# A Three-Helix Minibinder on a Sigma-70 Family Factor

## The surface under the binder

The target is a Sigma-70 family RNA polymerase sigma factor from a Candidatus Acetothermia bacterium, possibly one domain of it. Proteins of this family guide RNA polymerase to promoters.

Target sequence: MYIHTEGGSVETGELELLQRSLNGDLEAWGEIVSRYKEAAFGIAVAILRNRADAEDAVQDAFVRAYQRLNRYDLSRKFSTWFFTVTANVAKNALRKRHREPKLKEVWAEDPAQTVWQEDMEQNVREAVWGLPEAYRLPVVLRYWHDLPLEEIGGVLGLRLGTVKTRLHRARALVRTELAARGVIRDAVG

The binder covers a mostly helical surface. At its center lie two aromatic residues, Tyr143 and Trp144, with Val124 and Val174 nearby. Charge surrounds them: Arg125, Arg142, Arg171 and Arg175 are basic, while Glu38, Glu121 and Asp146 are acidic. A good partner must therefore satisfy both greasy and charged neighbors.

The starting design is a 65-residue minibinder that meets this surface with its first and third helices.

Starting binder sequence: MSKETLKTQFIHLIRRLKGLPDNPEFRKTVKEFEEAMKDPNPSEKELSRIFSKLLKIALMYDEDN

Co-folded model of the target and the binder:
Amino acid sequence: MYIHTEGGSVETGELELLQRSLNGDLEAWGEIVSRYKEAAFGIAVAILRNRADAEDAVQDAFVRAYQRLNRYDLSRKFSTWFFTVTANVAKNALRKRHREPKLKEVWAEDPAQTVWQEDMEQNVREAVWGLPEAYRLPVVLRYWHDLPLEEIGGVLGLRLGTVKTRLHRARALVRTELAARGVIRDAVG
Amino acid sequence: MSKETLKTQFIHLIRRLKGLPDNPEFRKTVKEFEEAMKDPNPSEKELSRIFSKLLKIALMYDEDN
């Protein structure tokens, strides 16, 4: 049990850790890193779809966040600010990869359509990973990282209504994909 | 993804889905998780498999509010 989203009492002291980090206390910053690194990785890998690139992006995000910590508004939610830093680092890394497409051998066909569809649990994961980025990120933030809808909006630069619309569309796309794979029935739930 | 992270994500998703209409697949999946937790060292593959079933239920039945 890492974080209590309700009740909120066990993980008190984040503000204290941030204030100590501003004063150069590296142990306090290390605790912040420990609390956020898995969530940051989840965001980065949803953008980059490459584990090694996501690990690099997370390290860069913590470095950049520490360097800019005195610019962070302590009255605002740290998780939203930090996850925004993380998403921006990952998006920049993604753009660099797209700038050099020949080095990726993207023309080599890997027909994901040939993946055997008998593994129902694997099919769910693949349906989510196959979503366009605009739909994949809200789903991952919502269901893997349990972010409130407002926080998802903050991280992605989207209004709450857009987040809701994208989640609705994303679930519909996943249902269509699972039905096409024979994992679920189309007509009746 | 570590076993501890999978367990935490599972608990969060269970809490989120408890408000849904009665769903036999959800009840069976929670029961599978409970049985897996009786093992002091459950396999990461087994936990991941059960979590994927819960994700399917969430993607099929969850709503935004």
């Amino acid at each position: 049990m890492y974080i209590h989203t309700e009740g909120g009492s066990v993980e008190t002291g984040e503000l204290e850790l941030l204030q100590r980090s501003l004063n150069g206390d590296l142990e306090a910053w290390g605790e912040i890193v420990s609390r956020y690194k898995e969530a940051a990785f989840g965001i980065a890998v949803a953008i980059l779809r490459n584990r090694a690139d996501a690990e690099d992006a997370v390290q860069d995000a913590f470095v950049r966040a520490y360097q800019r910590l005195n610019r962070y508004d302590l009255s605002r939610k740290f998780s939203t600010w930090f996850f925004t830093v993380t998403a921006n680092v990952a998006k920049n890394a993604l753009r660099k990869r797209h700038r050099e497409p020949k080095l990726k051998e993207v023309w080599a066909e890997d027909p994901a359509q040939t993946v055997w569809q008998e593994d129902m649990e694997q099919n769910v994961r693949e349906a989510v990973w196959g979503l366009p980025e605009a739909y994949r990120l809200p789903v991952v933030l919502r269901y893997w990282h349990d972010l409130p809808l407002e926080e998802i909006g903050g991280v992605l630069g989207l209004r709450l209504g857009t987040v809701k619309t994208r989640l609705h569309r994303a679930r519909a796309l996943v249902r269509t994909e699972l039905a096409a794979r024979g994992v679920i029935r189309d007509a009746v739930g | 993804m570590s076993k501890e992270t999978l367990k935490t994500q599972f608990i969060h998703l269970i809490r989120r889905l408890k408000g849904l209409p009665d769903n036999p697949e959800f009840r069976k999946t929670v029961k599978e998780f409970e049985e897996a937790m009786k093992d002091p060292n459950p396999s990461e593959k087994e936990l991941s498999r059960i979590f994927s079933k819960l994700l399917k239920i969430a993607l099929m039945y969850d709503e935004d509010n």

Structures and binding effects alike are computed, by scoring interfaces that a model generates; nothing here is measured.

## Leucine 59 and the aromatic center

The first variant carries Leu13Phe, Ser52Ala and Leu59Ala. In the starting design, Leu13 grazes the target's Tyr143 and Ser52 rests against Glu121. Leu59, on helix 3, lies against Tyr143 and Val174, while its backbone hydrogen-bonds to Arg175. Benchmarked against the current lead, which is still the starting design, this variant is predicted to rank far lower for binding. The model no longer places the binder reliably, so there are no new contacts to read. One plausible factor is that alanine is too small to replace leucine's greasy contact, but three substitutions arrive together. The starting design stays in the lead.

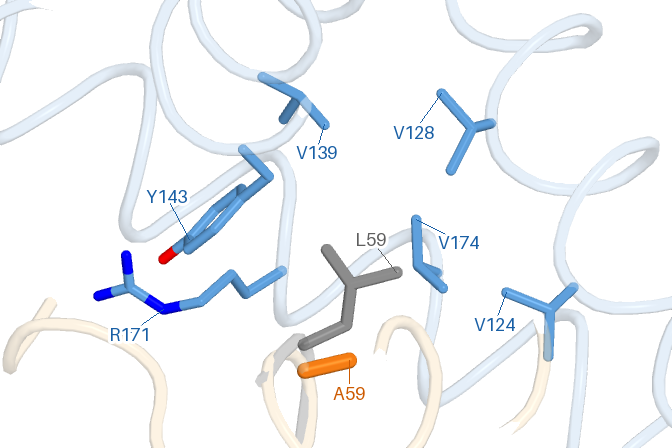
Leu59Ala (orange) over the original leucine (gray), laid onto the earlier design's pose, with target residues including Tyr143 and Val174 in blue. Here and below, any dashes link polar atoms that lie close in one sampled model; only those that persist from model to model count as bonds in the text.

The next variant pairs Gln9Phe with Leu59Trp. Gln9, on helix 1, lies against the target's Trp144 and hydrogen-bonds to its backbone; Leu59 has the contacts just described. With Gln9Phe and Leu59Trp in place, the binder is predicted to underperform the current lead by a wide margin. Again no dependable pose emerges. Phenylalanine cannot make glutamine's side-chain hydrogen bond, which may contribute, though the bulk of Trp59 could matter as much. The lead is unchanged.

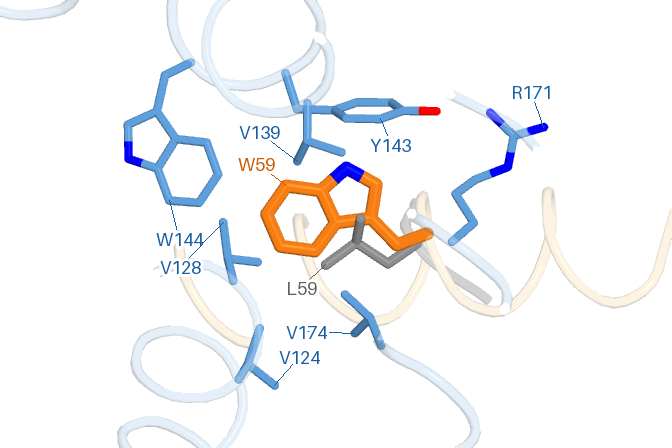
Leu59Trp laid onto the earlier design's pose, with target residues including Tyr143, Trp144 and Val174.

## The binder's first residues and the Glu121 edge

A third variant combines Met1Arg, Thr8Val and Arg49Lys. Met1 sits loosely by the target's Trp144, Thr8 touches Tyr2, and Arg49 only brushes Glu121. Our calculations indicate that this trio favors complex formation relative to the current lead. Arg1 now lies near Glu38, Val8 has no lasting contact, and Lys49 still just reaches Glu121. The unchanged Ser52 gains a contact with Met120. These small shifts do not clearly explain the gain. All three substitutions carry forward in the new lead.

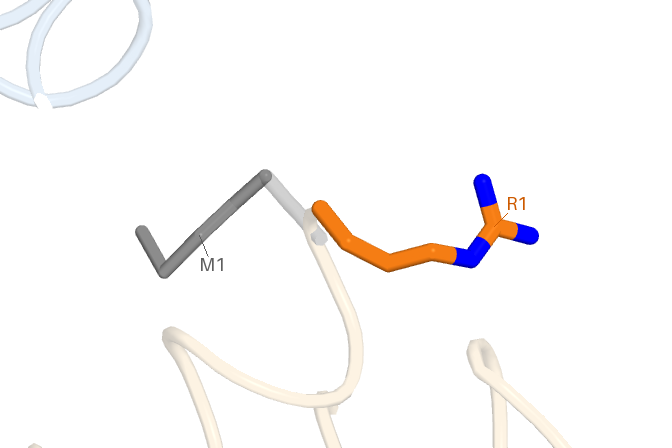
Met1Arg, with the old binder laid onto the new pose; no target residue is close enough to be drawn.

Next come Ser48Asp and Leu59Val. In the current lead, Ser48 hydrogen-bonds to the target's Glu121, and Leu59 keeps its place against Tyr143 and Val174. Benchmarked against that lead, the variant is predicted to rank far lower for binding. The modelled complex loses its definition. Aspartate near Glu121 could introduce repulsion between like charges, but the pair does not show which substitution is responsible. Neither is kept.

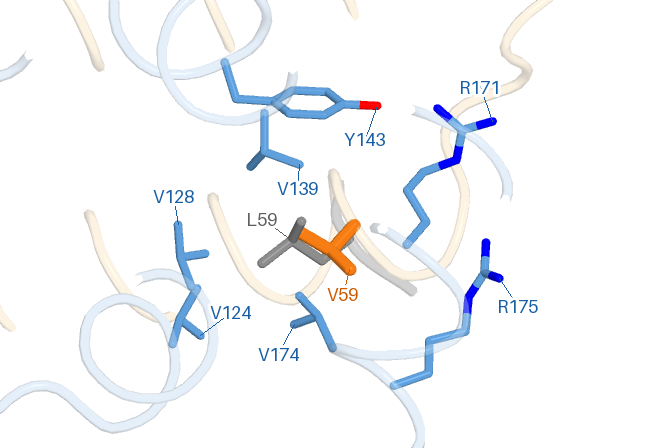
Leu59Val, with target residues including Tyr143, Val174 and Arg175.

Ser48Asp returns, this time with Ser52Leu. The serines at 48 and 52 both contact Glu121, and Ser52 also touches Met120. With Ser48Asp and Ser52Leu in place, the binder is predicted to outbind the current lead. Asp48 now hydrogen-bonds to the target's Gln122 and forms a salt bridge with Arg125, while Leu52 spreads over Glu121, Gln122 and Arg125. Lys53 gains contact with Glu121, and Lys56 loses Met120. A negative charge facing Arg125 is a likely help, so Asp48 is not harmful in every setting. Both substitutions join the lead.

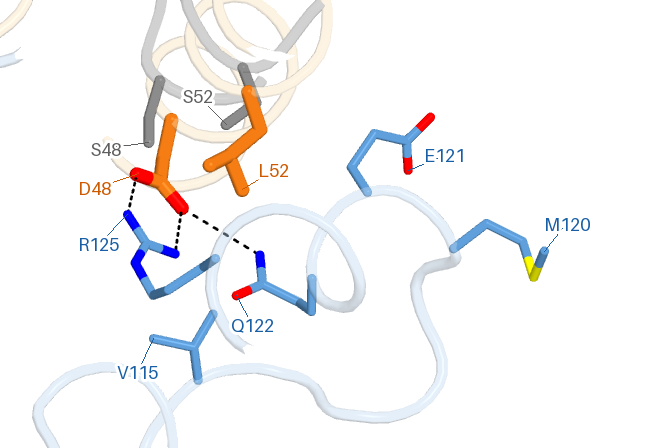
Ser52Leu and Ser48Asp, with target residues including Glu121, Gln122 and Arg125.

The following variant has Arg1Gln and Leu52Arg. In the new lead, Arg1 lies near the target's Arg125, a pairing of like charges, and Leu52 covers Glu121, Gln122 and Arg125. Our calculations indicate that the pair strongly disfavors complex formation. No trustworthy interface remains. Placing a positive charge at 52, close to Arg125, may be part of the problem. The lead stands.

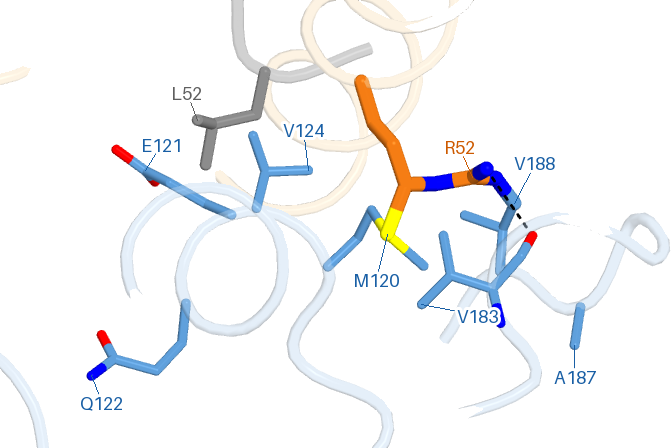
Leu52Arg, with target residues including Glu121, Gln122 and Val124.

Now Lys45Trp is joined by Leu55Trp. Lys45 has no lasting contact with the target, whereas Leu55 sits against Val124, Tyr143 and Trp144. Benchmarked against the current lead, this double variant is predicted to rank far lower for binding. The binder's placement becomes uncertain. Tryptophan is much larger than leucine and may not fit at 55, although Trp45 could also contribute. Both are set aside.

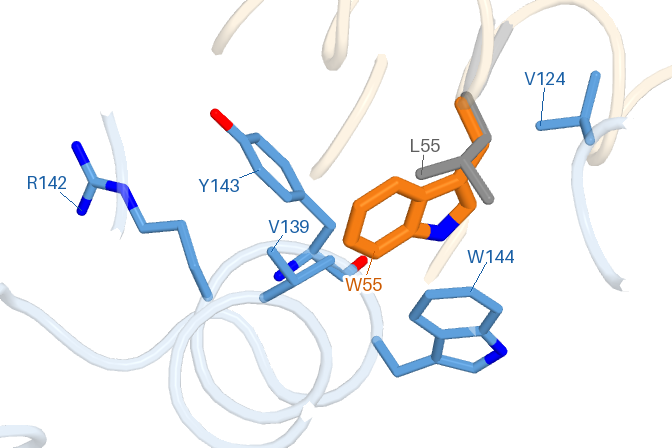
Leu55Trp laid onto the earlier design's pose, with target residues including Val124, Tyr143 and Trp144.

Leu52Arg appears again, now beside Arg1Phe. The starting contacts are the same: Arg1 near Arg125, and Leu52 across Glu121, Gln122 and Arg125. With Arg1Phe and Leu52Arg in place, the binder is predicted to fall far short of the current lead, and its pose is again unreliable. Arg52 is common to both failures, which fits a charge clash with Arg125, but it has not been tested alone. Nothing carries forward.

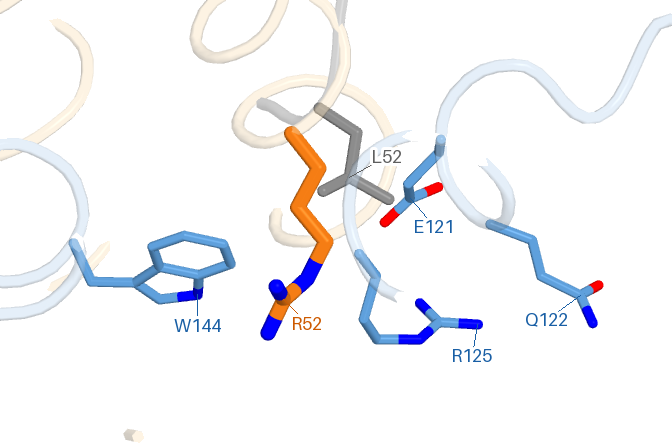
Leu52Arg, with target residues Glu121, Gln122, Arg125 and Trp144.

## Helix 1 and the Tyr143 side

Leu13Ile and Asp62Glu come next. Leu13 rests on the target's Tyr143; Asp62 touches and hydrogen-bonds to the same tyrosine, and its backbone hydrogen-bonds to Arg171. Our calculations indicate that this combination strongly disfavors complex formation. Yet Glu62 keeps all those contacts and adds a salt bridge with Arg142. Ile13 barely reaches Tyr143, Asp48 loses its hydrogen bond to Gln122, and Asp64 loses Leu167. The weaker contact at Tyr143 may matter, but these changes hardly account for so large a drop. The lead remains.

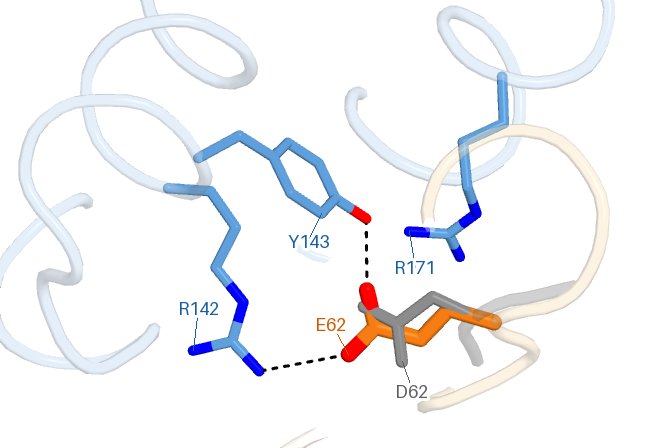
Asp62Glu, with target residues Arg142, Tyr143 and Arg171.

Another variant changes helix 1 twice, with Thr5Val and Gln9Glu. Thr5 hydrogen-bonds to the target's Glu38, and Gln9 hydrogen-bonds to the backbone of Trp144 while resting on its side. Benchmarked against the current lead, the variant is predicted to rank lower for binding. Val5 and Glu9 still touch Glu38 and Trp144, but both hydrogen bonds are gone, as is one from Ser2 to Glu38. The lost polar contacts are a reasonable explanation. Neither substitution is adopted.

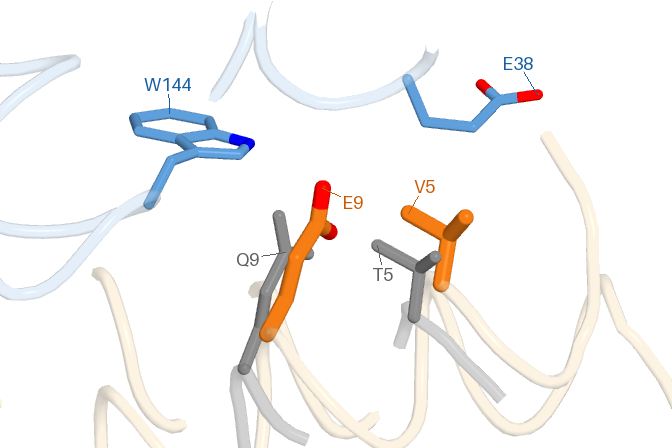
Gln9Glu and Thr5Val, with target residues Glu38 and Trp144.

The next set is His12Gly, Pro24Lys and Leu59Val. His12 hydrogen-bonds to the target's Asp146 and lies against it, Pro24 on helix 2 touches nothing, and Leu59 holds Tyr143 and Val174. With the three in place, the binder is predicted to roughly match the current lead. Gly12 scarcely meets Asp146, and Lys24 remains free of the target. Val59 contacts Val174 and Arg175 and keeps the backbone hydrogen bond to Arg175. Ser2 loses its backbone hydrogen bond to Glu38. Valine, still greasy, may preserve enough of leucine's role here. The lead is retained.

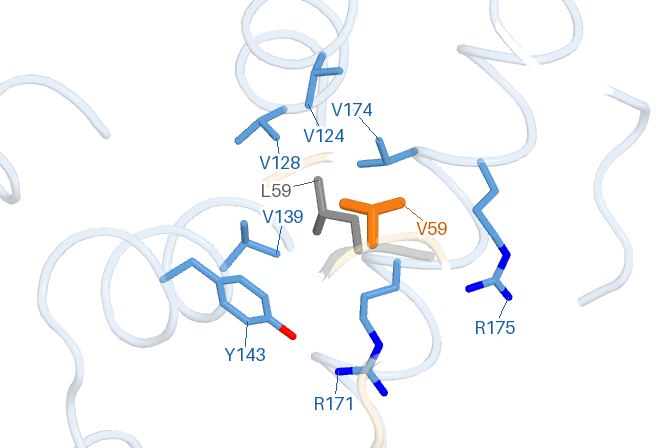
Leu59Val, with target residues including Tyr143, Val174 and Arg175.

Arg16Lys, Lys45Arg and Glu63Thr follow. Arg16 contacts the target's Arg142 and Tyr143 and forms a salt bridge with Asp146; Lys45 is unengaged, and Glu63 only skims Arg171. Our calculations indicate that the trio strongly disfavors complex formation. Lys16 keeps Tyr143 and the salt bridge but no longer rests against Arg142. Arg45 finds no partner, and Thr63 still skims Arg171. Ser2 loses its backbone hydrogen bond to Glu38, and Asp64 loses Leu167. The contacts do not explain the size of the fall. The lead holds.

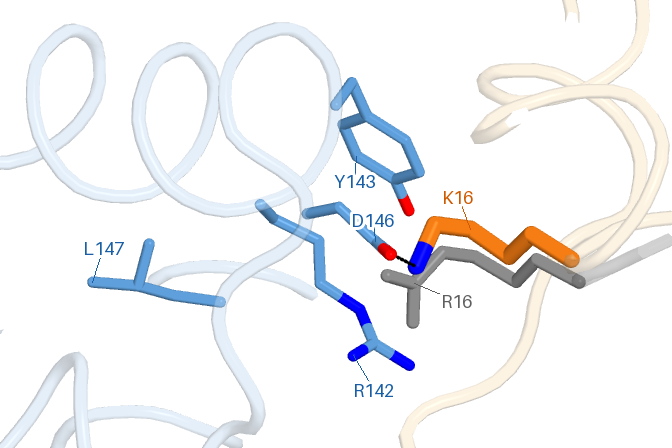
Arg16Lys, with target residues Arg142, Tyr143, Asp146 and Leu147.

Position 16 changes again in a variant with Ser2Arg, Arg16Tyr and Lys53Arg. Ser2 hydrogen-bonds to the target's Glu38 through both backbone and side chain, Arg16 has the contacts above, and Lys53 lies against Glu121. Benchmarked against the current lead, this variant is predicted to rank far lower for binding, with no settled pose. Uncharged tyrosine cannot form the salt bridge with Asp146, one possible cause among three substitutions. None is kept.

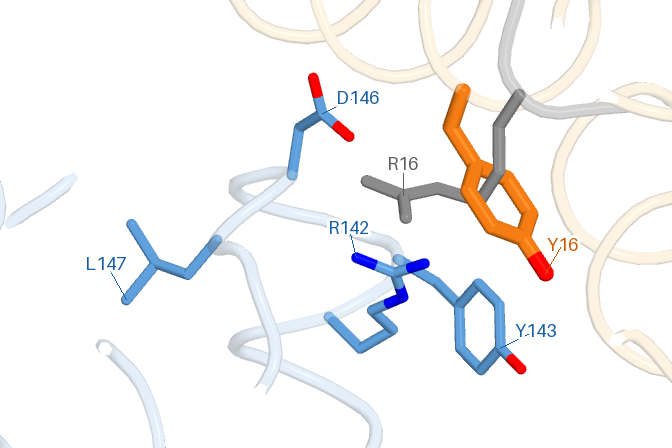
Arg16Tyr, with target residues Arg142, Tyr143, Asp146 and Leu147.

## Along helix 3 and into the tail

Gln9Met and Leu52Trp are tried together. Gln9 holds the target's Trp144 by contact and hydrogen bond, and Leu52 covers Glu121, Gln122 and Arg125. With both in place, the binder is predicted to underperform the current lead. Met9 still touches Trp144 but lacks the hydrogen bond. Trp52 reaches Glu121, Val124, Arg125, Val128 and Trp144. Lys56 gains Met120, while Asp48 loses its hydrogen bond to Gln122 and Leu55 loses Val124. Trp52's broader contact may come at its neighbors' expense. The lead stays put.

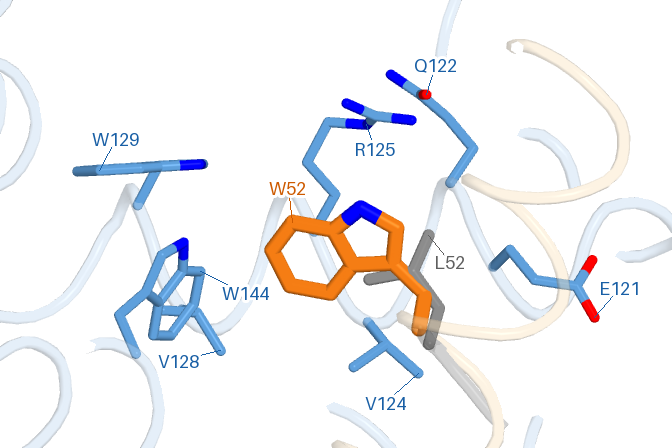
Leu52Trp, with target residues including Glu121, Val124, Arg125 and Trp144.

Lys56Leu and Asp64Val move toward the binder's tail. Lys56 rests on the target's Val124; Asp64 contacts Lys164 and Leu167 and forms a salt bridge with Arg171. Our calculations indicate that the pair disfavors complex formation. Leu56 keeps Val124, and Val64 touches Leu149, Lys164 and Leu167. Leu59 gains a backbone hydrogen bond to Arg171 but loses Val174, and Asp62 gains a salt bridge with Arg142. Losing Asp64's charge opposite Arg171 is a likely cost. Both are dropped.

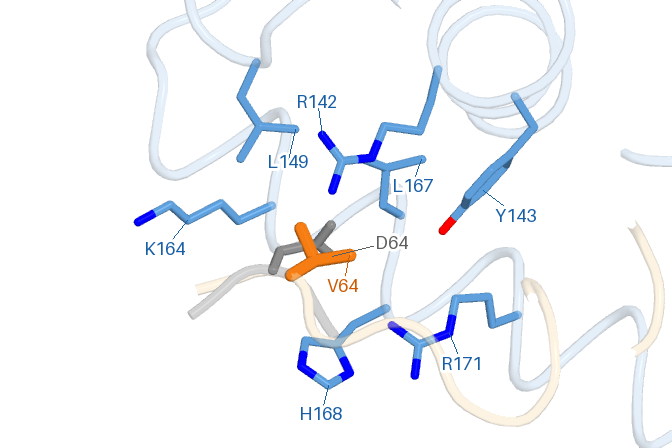
Asp64Val, with target residues including Lys164, Leu167 and Arg171.

Phe10Val and Lys45Tyr come as a pair. Neither Phe10, on helix 1, nor Lys45, on helix 3, has a lasting contact with the target. Benchmarked against the current lead, the variant is predicted to rank higher for binding. Val10 still makes no contact, while Tyr45 lies against the target's Trp116 and Asp119 and hydrogen-bonds to Asp119. An aromatic side chain with a polar hydroxyl suits that mixed pair, though Val10's share is unknown. Both substitutions enter the lead.

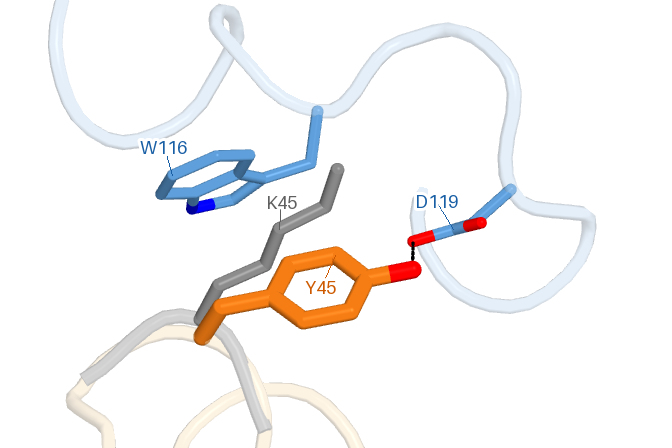
Lys45Tyr, with target residues Trp116 and Asp119.

This is the best design overall, and it is predicted to bind far better than the starting one. It carries Met1Arg, Thr8Val, Phe10Val, Lys45Tyr, Ser48Asp, Arg49Lys and Ser52Leu.

Best binder sequence: RSKETLKVQVIHLIRRLKGLPDNPEFRKTVKEFEEAMKDPNPSEYELDKIFLKLLKIALMYDEDN

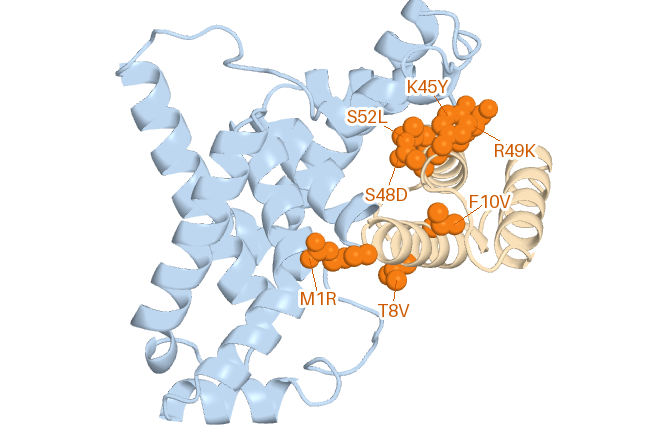
The whole final complex, target pale blue and binder pale orange, with side chains that differ from the start as orange spheres.

## What this target wants from a binder

The predictions favor a greasy center bordered by well-placed charge. Around the target's Tyr143 and Trp144, they favor leucine at 13, 55 and 59. Valine at 59 appears tolerable in one combination, while alanine and tryptophan occur only in variants that fall far behind. Glutamine at 9 looks worth keeping for its hydrogen bond to the backbone of Trp144: phenylalanine, glutamate and methionine all appear in weaker variants, though never alone.

Along the Glu121 edge, leucine at 52 paired with aspartate at 48 is favored, the latter facing Arg125. Arginine at 52 is best avoided, and tryptophan there offers no evident advantage. Tyrosine at 45 appears to add a useful contact with Trp116 and Asp119, which neither tryptophan nor arginine at that position has delivered.

Toward the edges, the predictions favor keeping threonine at 5 near Glu38, arginine at 16 near Asp146, and aspartates at 62 and 64 near Tyr143 and Arg171. Most of these lessons come from combined substitutions, so they are working preferences; testing each change alone would sharpen them.